Shaping a minibinder against an SCP domain-containing protein from Trichobilharzia regenti

A tryptophan on a helix near the target's C-terminus stands out in this site, with both helices of the starting binder gathered around its ring. The target is an SCP domain-containing protein from Trichobilharzia regenti, possibly just one domain of it, and the minibinder has 67 residues. All structures and binding effects described here are computed, and none is measured.

Target sequence: MQSLLLLSFCLSSLYISLQSVNSQPSSPELQNLQKLHNDYRHKVMNCELENQPPAKYLPDLQWDNDLAYHAQLLADECVFRHNDVELPQYKYVGQNIAIYPTVEKAVAAWFDEYKEYDYNTQYCYGVCGHYTQMVWQNTTHVGCGLRNCTQRLGYQGISVICNYGEGGNWGGQYPYETKPRSECGKPSTPVRTTTPKPTVTTTRKPTATPSRKPSAPAKTPKPNWATIISTWNQYANANRLQGTVTQTCVCVN

Starting binder: MPKGSLMLFTNTDKLKTEEDIRLFLEIMLEGILDLHGFDVKDATEEEKEEMLEEMYQIYVKVKKENQ

A model of the two together, with the target as the first chain:
């Protein structure tokens, strides 16, 4: 009898602990990252963007401690590159990276890419992959890491890394299902099942990808240095070395 | 597989020494290599040094032209 009671208490404690681990950011600043994502997703659903169709349903992103753990590991490296995160609960993990003076400015800069995005054609007049990932309807979870990298970098910068599961930005897919603007101002009733349905898989172009990261080049083990220096020359001159230097997302067919 | 994007904000007017500038350029080289599907480990030290010097010459030219 006493052993069965102890086993019951242990199972209940384990169940509670498992649910708690997957539900909350570990710090106020990480809580703010989740909140900022969800506030921006609400803006899209509540018709607050003039040049984007309103979303029909964008659920809040839930926090995933596995996504956050891997984001923190990369943030602590103070590097400016993606890594591949593989988790059994997701087919693909998406990733947004910024090195910025503040967290709020980093997330705002990610979202402000909506200004360059043409929803109907899926064409981007620059870089849009941070925005489209932030508002990706089929993404359910986010986990972020932060590191003040100023001392390592020699200039003021906070590394902001967010991982997303399922990852978004699939080529030929729209970020979210839309609603007509005639439905703006009506109460949002969340009775909808979330089956995003891509009735149309038009792969209709846009022909141009957003400012590209090539699909992982199949096997060029050596860099093309002419292309590398040309990219640097374009960045340096386009921005006159003032402020932000933005790099692209990779779209997959 | 889709990947997210990289975004770097740097006020290059705060880069006071050649050492600070060269560290910034190393970070940019890593990001540009990643953009094109390469790791910085895919290059020899000689290749990296040559590239960083070319990047530095472009940096200096652009800063001078914007004075």
């Amino acid at each position: 009898m006493q052993s069965l009671l102890l086993l019951s208490f242990c199972l209940s404690s384990l169940y509670i602990s498992l649910q708690s681990v997957n539900s909350q950011p570990s710090s106020p600043e990480l809580q703010n990252l989740q909140k900022l994502h969800n506030d921006y997703r609400h803006k899209v659903m509540n018709c607050e963007l003039e040049n984007q169709p309103p979303a029909k349903y964008l659920p809040d992103l839930q926090w995933d401690n596995d996504l956050a753990y891997h984001a923190q590991l990369l943030a602590d490296e103070c590097v400016f590159r993606h890594n591949d995160v593989e988790l059994p609960q997701y087919k693909y993990v998406g990733q947004n990276i910024a090195i910025y003076p503040t967290v709020e400015k980093a997330v705002a800069a990610w979202f402000d890419e909506y200004k360059e995005y043409d929803y109907n054609t899926q064409y981007c007049y620059g870089v849009c992959g941070h925005y489209t990932q932030m508002v990706w309807q089929n993404t359910t979870h986010v986990g972020c890491g932060l590191r003040n990298c100023t001392q390592r970098l020699g200039y003021q910068g906070i590394s902001v890394i967010c991982n997303y599961g399922e990852g978004g930005n699939w080529g030929g897919q729209y970020p979210y299902e839309t609603k007509p603007r005639s439905e703006c101002g009506k109460p949002s009733t969340p009775v909808r099942t979330t089956t995003p349905k891509p009735t149309v898989t038009t792969t209709r172009k846009p022909t141009a990808t957003p400012s590209r990261k090539p699909s992982a080049p199949a096997k060029t083990p050596k860099p093309n240095w002419a292309t590398i220096i040309s990219t640097w020359n374009q960045y340096a001159n386009a921005n006159r070395l003032q402020g932000t230097v933005t790099q692209t997302c990779v779209c997959v067919n | 597989m889709p990947k997210g994007s990289l975004m770097l904000f740097t006020n290059t007017d705060k880069l006071k020494t050649e050492e600070d500038i060269r560290l910034f350029l190393e970070i940019m080289l890593e990001g540009i290599l990643d953009l094109h599907g390469f790791d910085v480990k895919d290059a020899t030290e000689e290749e990296k040094e040559e590239m960083l010097e070319e990047m530095y010459q472009i940096y200096v030219k652009v800063k001078k032209e914007n004075q």

That tryptophan is W232. Residues written this way belong to the target, while binder residues go by position. The binder's N-terminal strand pairs with the target strand bearing I97 and I99. Its first helix reaches from F80 and R81 to I228 and W232, and its second runs from W225 to L241. Each round edits the best design so far and is compared with it.

Round 1 changes M to G at position 55, in the second helix, and gives a poorer predicted binder. The methionine lies against I229 and W232, with a backbone hydrogen bond to W232. The variant cannot be placed confidently, but glycine probably both removes hydrophobic cover and loosens the helix. The methionine stays.

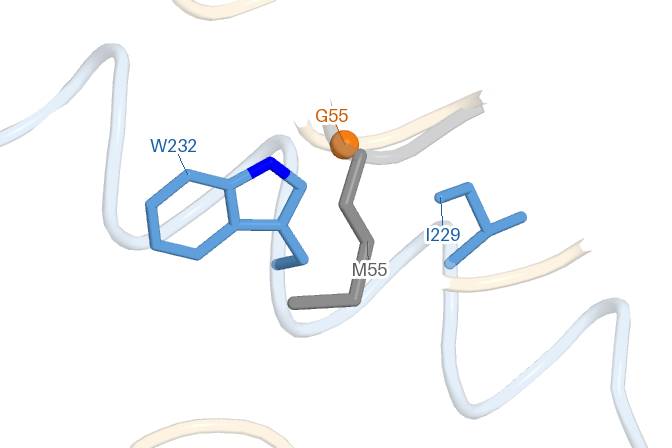
M to G at position 55 near I229 and W232, with the variant laid onto the earlier pose, the old side chain gray, the new one orange and target residues blue. Dashes in these pictures mark polar contacts in a single prediction; the text counts only contacts that most of the models share.

In round 2, L to V at position 8 leaves predicted binding essentially unchanged. This strand leucine touches F80, I99 and Y155, whereas the shorter valine makes no consistent contact. Position 38 picks up P221, and position 3 loses its backbone hydrogen bond to Y92. The leucine's reach seems dispensable here, though the edit is not kept.

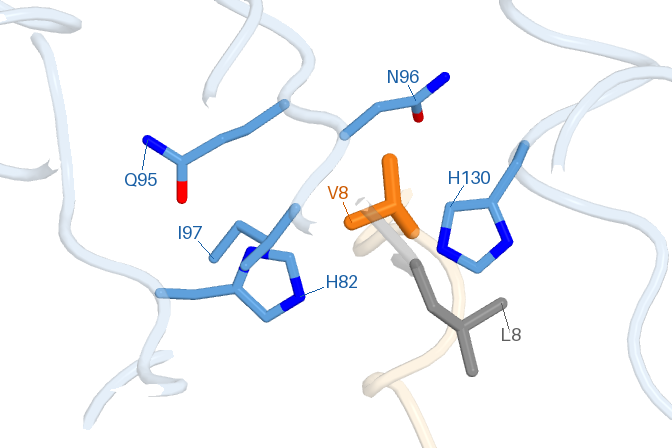
L to V at position 8 with H82, Q95, I97 and H130, the old binder laid onto the new pose.

Round 3 tries H to Y at position 36, in the first helix, and the modelled interaction is about as strong as before. Both rings rest on T227 and I228 and hydrogen-bond to T231, so tyrosine plausibly does the same job. It adds packing on T231, while the binder's N-terminus loses contacts with Y92 and W170. Histidine remains.

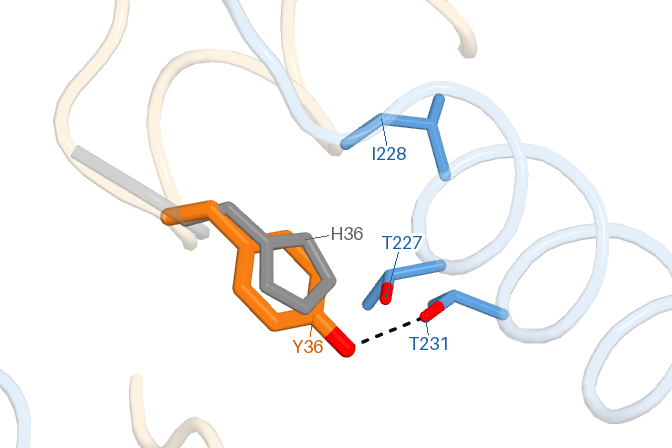
H to Y at position 36 with T227, I228 and T231, the old binder laid onto the new pose.

With S to R at position 5, round 4 makes no real difference to predicted binding. The strand serine pairs with the backbone of I97, hydrogen-bonds to H82, H130 and T248, and touches C249. Arginine has only packing on H82 and a backbone bond to H130. The contacts don't explain why these losses cost so little. The edit is dropped.

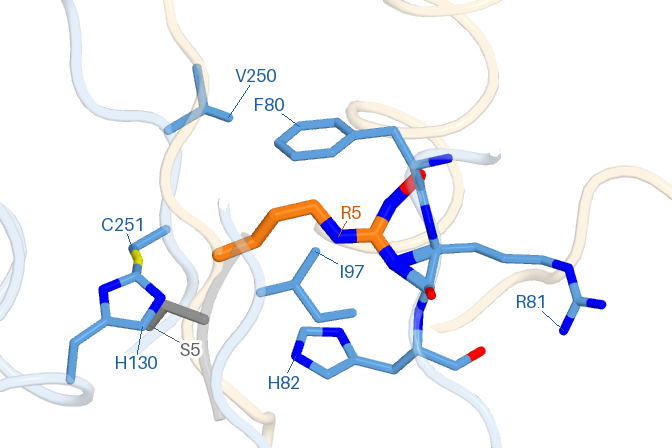
S to R at position 5 with F80, R81, H82, I97 and H130.

Round 5, G to D at position 37, also leaves predicted binding about level. The glycine, in the loop after the first helix, only grazes K213, and aspartate finds no lasting partner. Position 34 gains a hydrogen bond to the H82 backbone as position 5 loses C249. This loop position appears peripheral, and glycine stays.

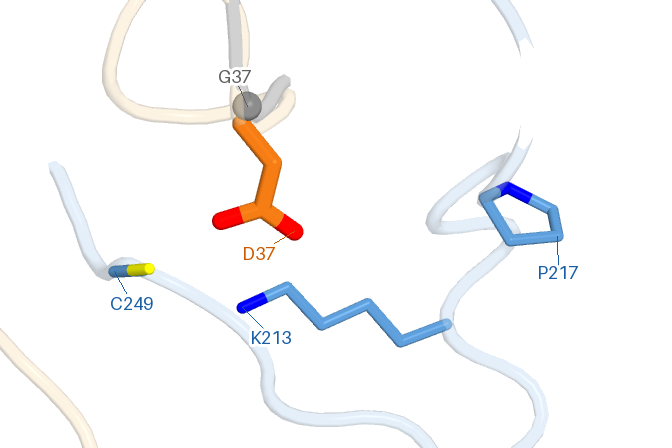
G to D at position 37 with K213, P217 and C249.

Round 6 combines I to N at position 32, L to T at 33, D to P at 42 and V to R at 62, and predicted binding is reduced. The isoleucine sits among I228, T231, W232 and Y235, the leucine against P223, W225 and I228, and the valine against A236, R240 and L241. The loop aspartate hardly reaches the target. No reliable pose emerges. Putting polar groups into hydrophobic packing is a likely cause, but no single edit can be blamed, and all are discarded.

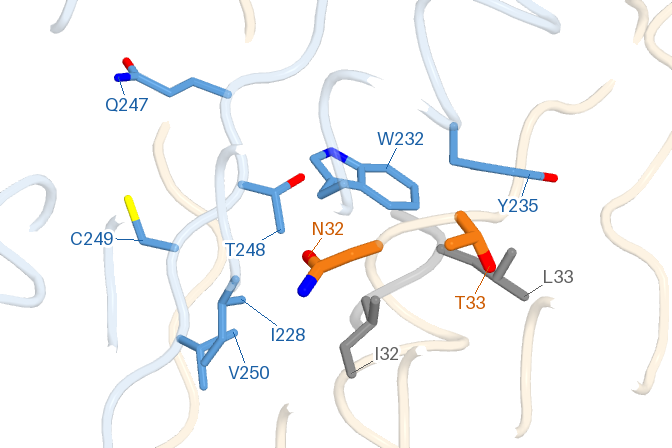
I to N at position 32 and L to T at 33, with I228, W232, Y235 and T248.

Round 7 brings K to Y at position 3, G to L at 31, E to W at 54 and K to W at 63, and the modelled interaction gets weaker. Originally, position 3 hydrogen-bonds to Y92 through its backbone, 31 brushes F80, 54 touches I229 and 63 touches L241. The new arrangement is uncertain. Added bulk may crowd the interface, perhaps where glycine lets the first helix approach F80, but the effects can't be separated. None carries forward.

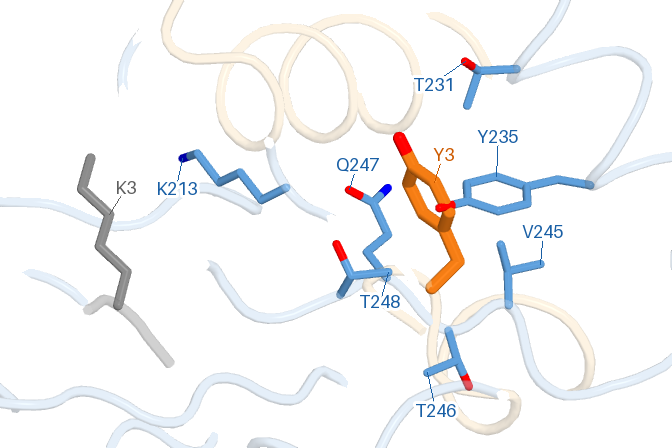
K to Y at position 3 with K213, Y235, Q247 and T248, the variant laid onto the earlier pose.

In round 8, D to S at position 34 yields a comparable predicted binder. The aspartate, in the first helix, lies against R81, while serine merely skims C249 and V250. An acid beside that arginine looks suitable but is apparently not essential. The design stays as it is.

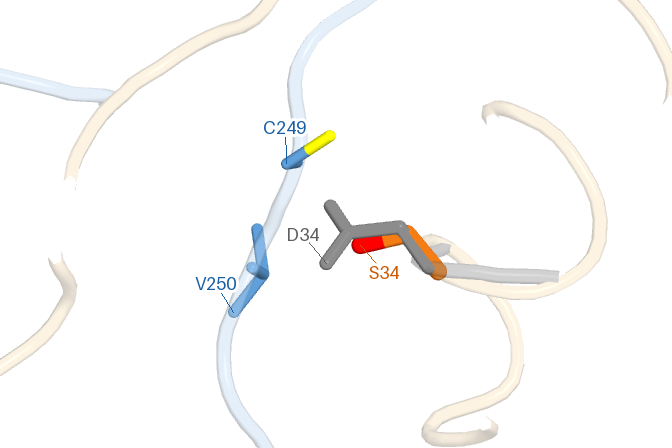
D to S at position 34 with C249 and V250, the old binder laid onto the new pose.

Round 9 makes K to F at position 3, and predicted binding hardly moves. The lysine's bond to Y92 uses its backbone, which may explain the indifference to side chain, although this variant's pose is too uncertain to check. Lysine is retained.

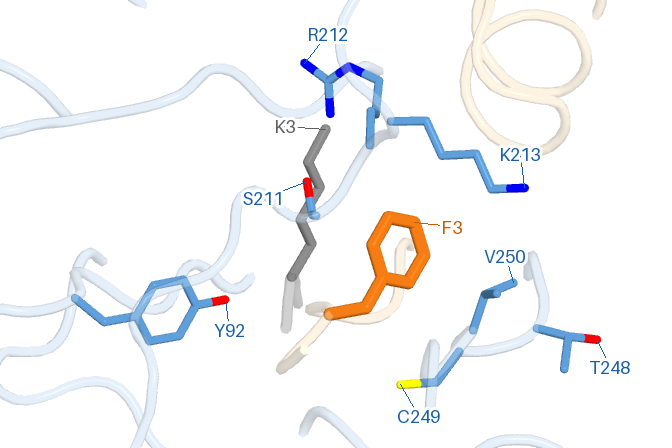
K to F at position 3 with Y92, R212, K213 and C249.

D to N at position 34, in round 10, has little effect on the modelled interaction. Asparagine keeps roughly the aspartate's shape without its charge. Whether it still meets R81 is unresolved, but like serine it suggests that the charge matters little. It is not adopted.

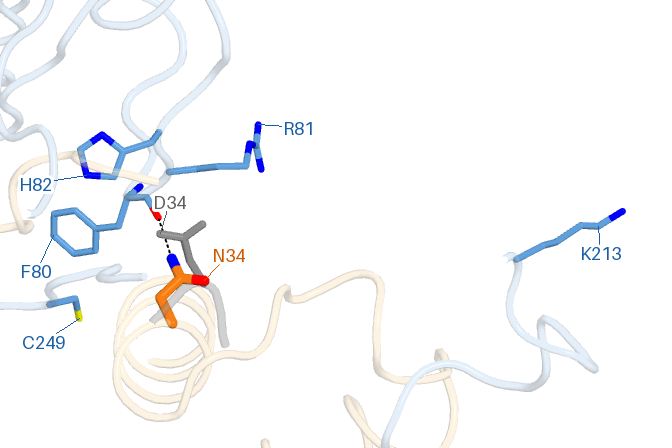
D to N at position 34 with F80, R81 and H82.

Round 11 changes M to I at position 7, with predicted binding much the same. The methionine's backbone pairs with I97 and I99, and its side chain nestles among A98, Y100, A109, W110 and H130. Isoleucine is hydrophobic and suits strands, so it may serve equally, though there is no trustworthy pose to show it. Methionine stays.

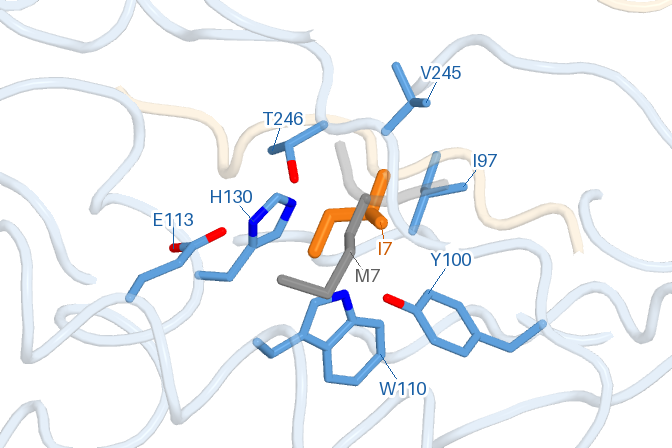
M to I at position 7 with I97, Y100, W110, E113 and H130.

In round 12, F to M at position 38 is neither a better nor a poorer predicted binder. The loop phenylalanine leans on K222 and P223. Methionine might cover that surface too, but its placement is doubtful, and the edit is set aside.

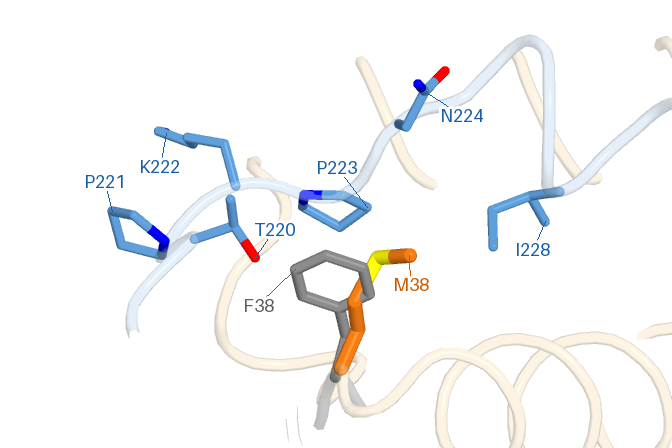
F to M at position 38 with P221, K222, P223 and I228, the variant laid onto the earlier pose.

Round 13 tests G to D at position 4, and predicted binding is practically unchanged. This strand glycine makes backbone hydrogen bonds with H82 and Q95. The variant has no dependable pose, so the contacts offer no explanation. Glycine remains.

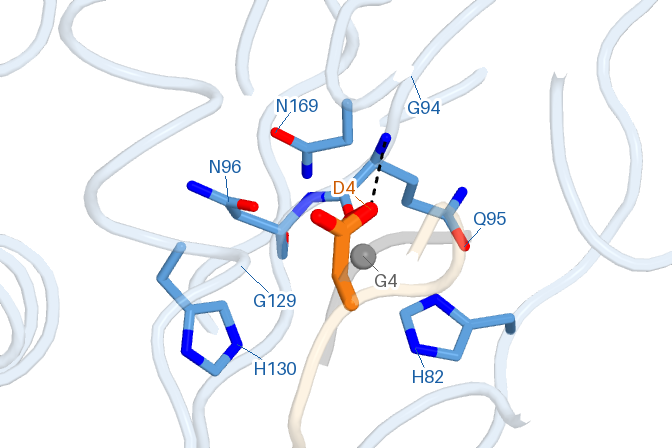
G to D at position 4 with H82, Q95, H130 and N169.

Round 14 groups L to W at position 8, T to M at 10, T to L at 12 and Y to I at 59, and the result is a poorer predicted binder. Beforehand, position 8 touches F80, I99 and Y155, 10 touches Y155, 12 hydrogen-bonds to the L241 backbone, and 59 covers W232 and L241. The variant's pose is unclear. Crowding near the strand, loss of the threonine hydroxyl at 12 or reduced cover on W232 could each contribute. The set is dropped.

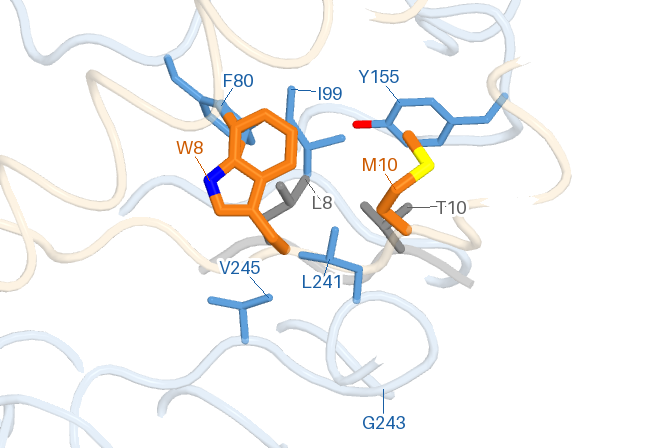
L to W at position 8 and T to M at 10, with F80, I99, Y155 and L241.

Round 15 changes T to V at position 10, and the modelled interaction gets much stronger. Both residues sit just past the strand, against Y155. Valine keeps threonine's branched shape with a methyl in place of the hydroxyl, which probably suits the aromatic ring better. Elsewhere, position 30 gains packing on V79 and a hydrogen bond to the F80 backbone, while position 3 trades Y92 for H82. The local contact alone doesn't explain so large a gain. This becomes the best design so far.

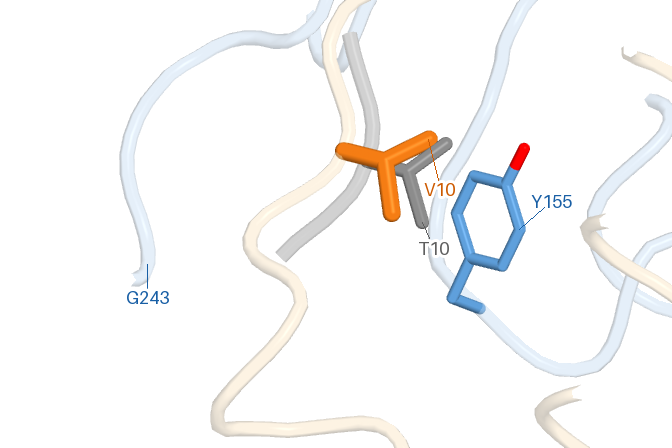
T to V at position 10 with Y155 and G243.

In round 16, G to R at position 4 improves predicted binding. In this design the glycine offers a backbone hydrogen bond to H82. Arginine instead lies along H82 and C251, pairs with the C251 backbone and forms a salt bridge with D84. Position 3 gives up its own contacts with H82 and D84, and position 2 gains N169. Arginine may be better placed to reach that acid, consistent with aspartate bringing no gain earlier. The edit is kept alongside the valine.

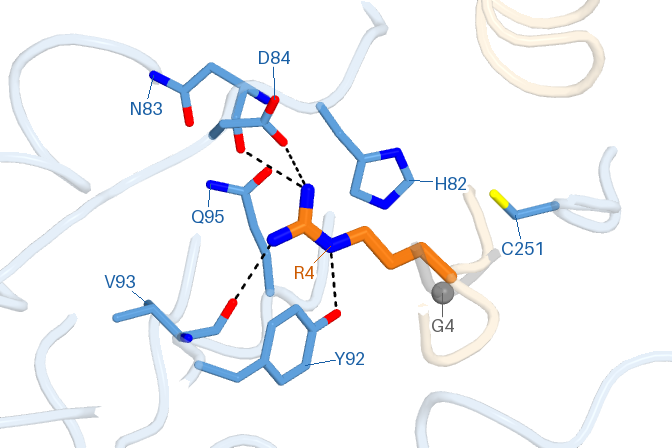
G to R at position 4 with H82, N83, D84 and C251.

Round 17 makes N to D at position 11, E to K at 18, E to K at 19 and L to K at 23, giving a better predicted binder. Loop position 11 loses its contact with G243. In the first helix, 18 and 19 have no regular target partner before or after, and 23 goes from packing on L153 to just brushing R152, L153 and G154. These contacts don't account for the gain. The more positive charge or a change in the binder's own stability might, but no edit can be singled out. All four carry forward.

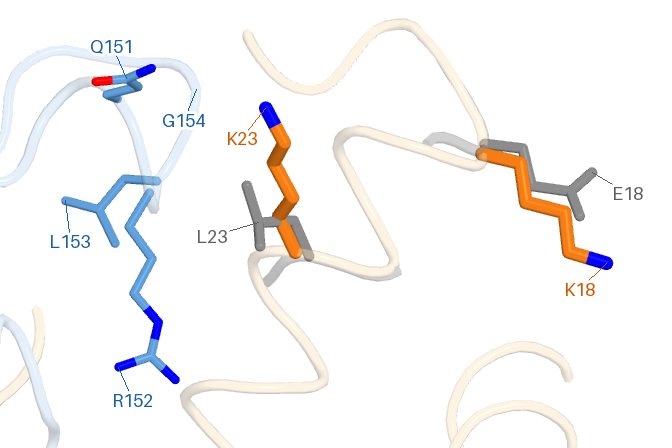
L to K at position 23 and E to K at 18, with Q151, R152, L153 and G154.

Round 18 combines K to H at position 3, L to T at 35, H to L at 36 and D to W at 39, and predicted binding is reduced. Position 3 gains backbone hydrogen bonding with N169. Position 35, however, loses its packing on T248 and C249, 36 stays against I228 but loses its hydrogen bond to T231, and 39 exchanges a salt bridge with R81 for packing. Those losses plausibly outweigh the gains, though their shares are unknown. The edits are not kept.

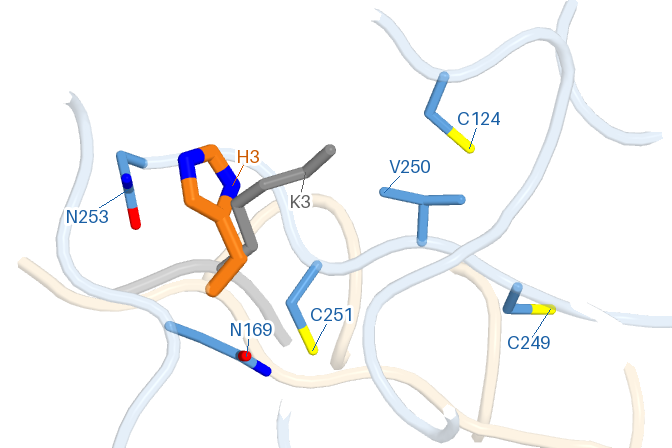
K to H at position 3 with N169, C249, V250 and C251.

The best design overall comes from round 17, with R at position 4, V at 10, D at 11 and K at 18, 19 and 23. It is a far better predicted binder than the start, and its interface is modelled with confidence.

Final binder: MPKRSLMLFVDTDKLKTKKDIRKFLEIMLEGILDLHGFDVKDATEEEKEEMLEEMYQIYVKVKKENQ

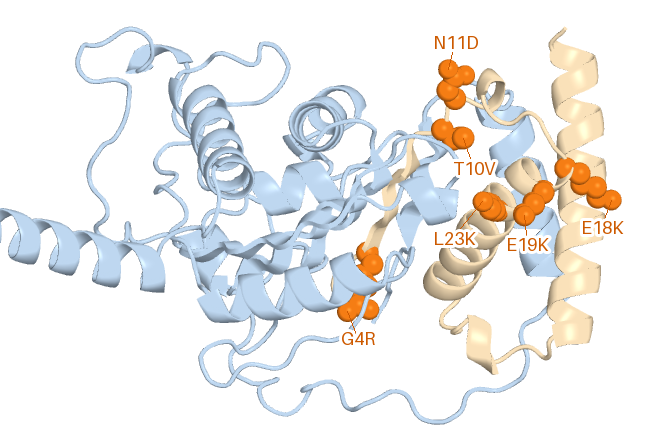
The whole final complex, with the target pale blue, the binder pale orange and side chains that differ from the start as orange spheres.

For this target, the predictions favor a strand that pairs with I97 and I99 through positions 7 and 9, with hydrophobic side chains at 6 and 7. The clearest preferences are valine at 10, against Y155, and arginine at 4, within reach of D84. The modelled helices cover W232 and its neighbors with hydrophobic residues at 24, 25, 28, 32, 33, 51, 55, 58, 59 and 62, although only 55 is tested alone.

Around that core, the predicted interface uses a ring that can hydrogen-bond to T231 at 36, leucine at 35, and acids at 30 and 39 facing R152 and R81. Positions 3, 5, 8, 34, 37 and 38 appear to tolerate the single edits tried, some with uncertain poses, and the edits at 11, 18, 19 and 23 are favored only as a set. The predictions argue against glycine at 55 and, less specifically, against combinations that make the hydrophobic face polar, add several bulky side chains or give up the polar links to T231 and R81.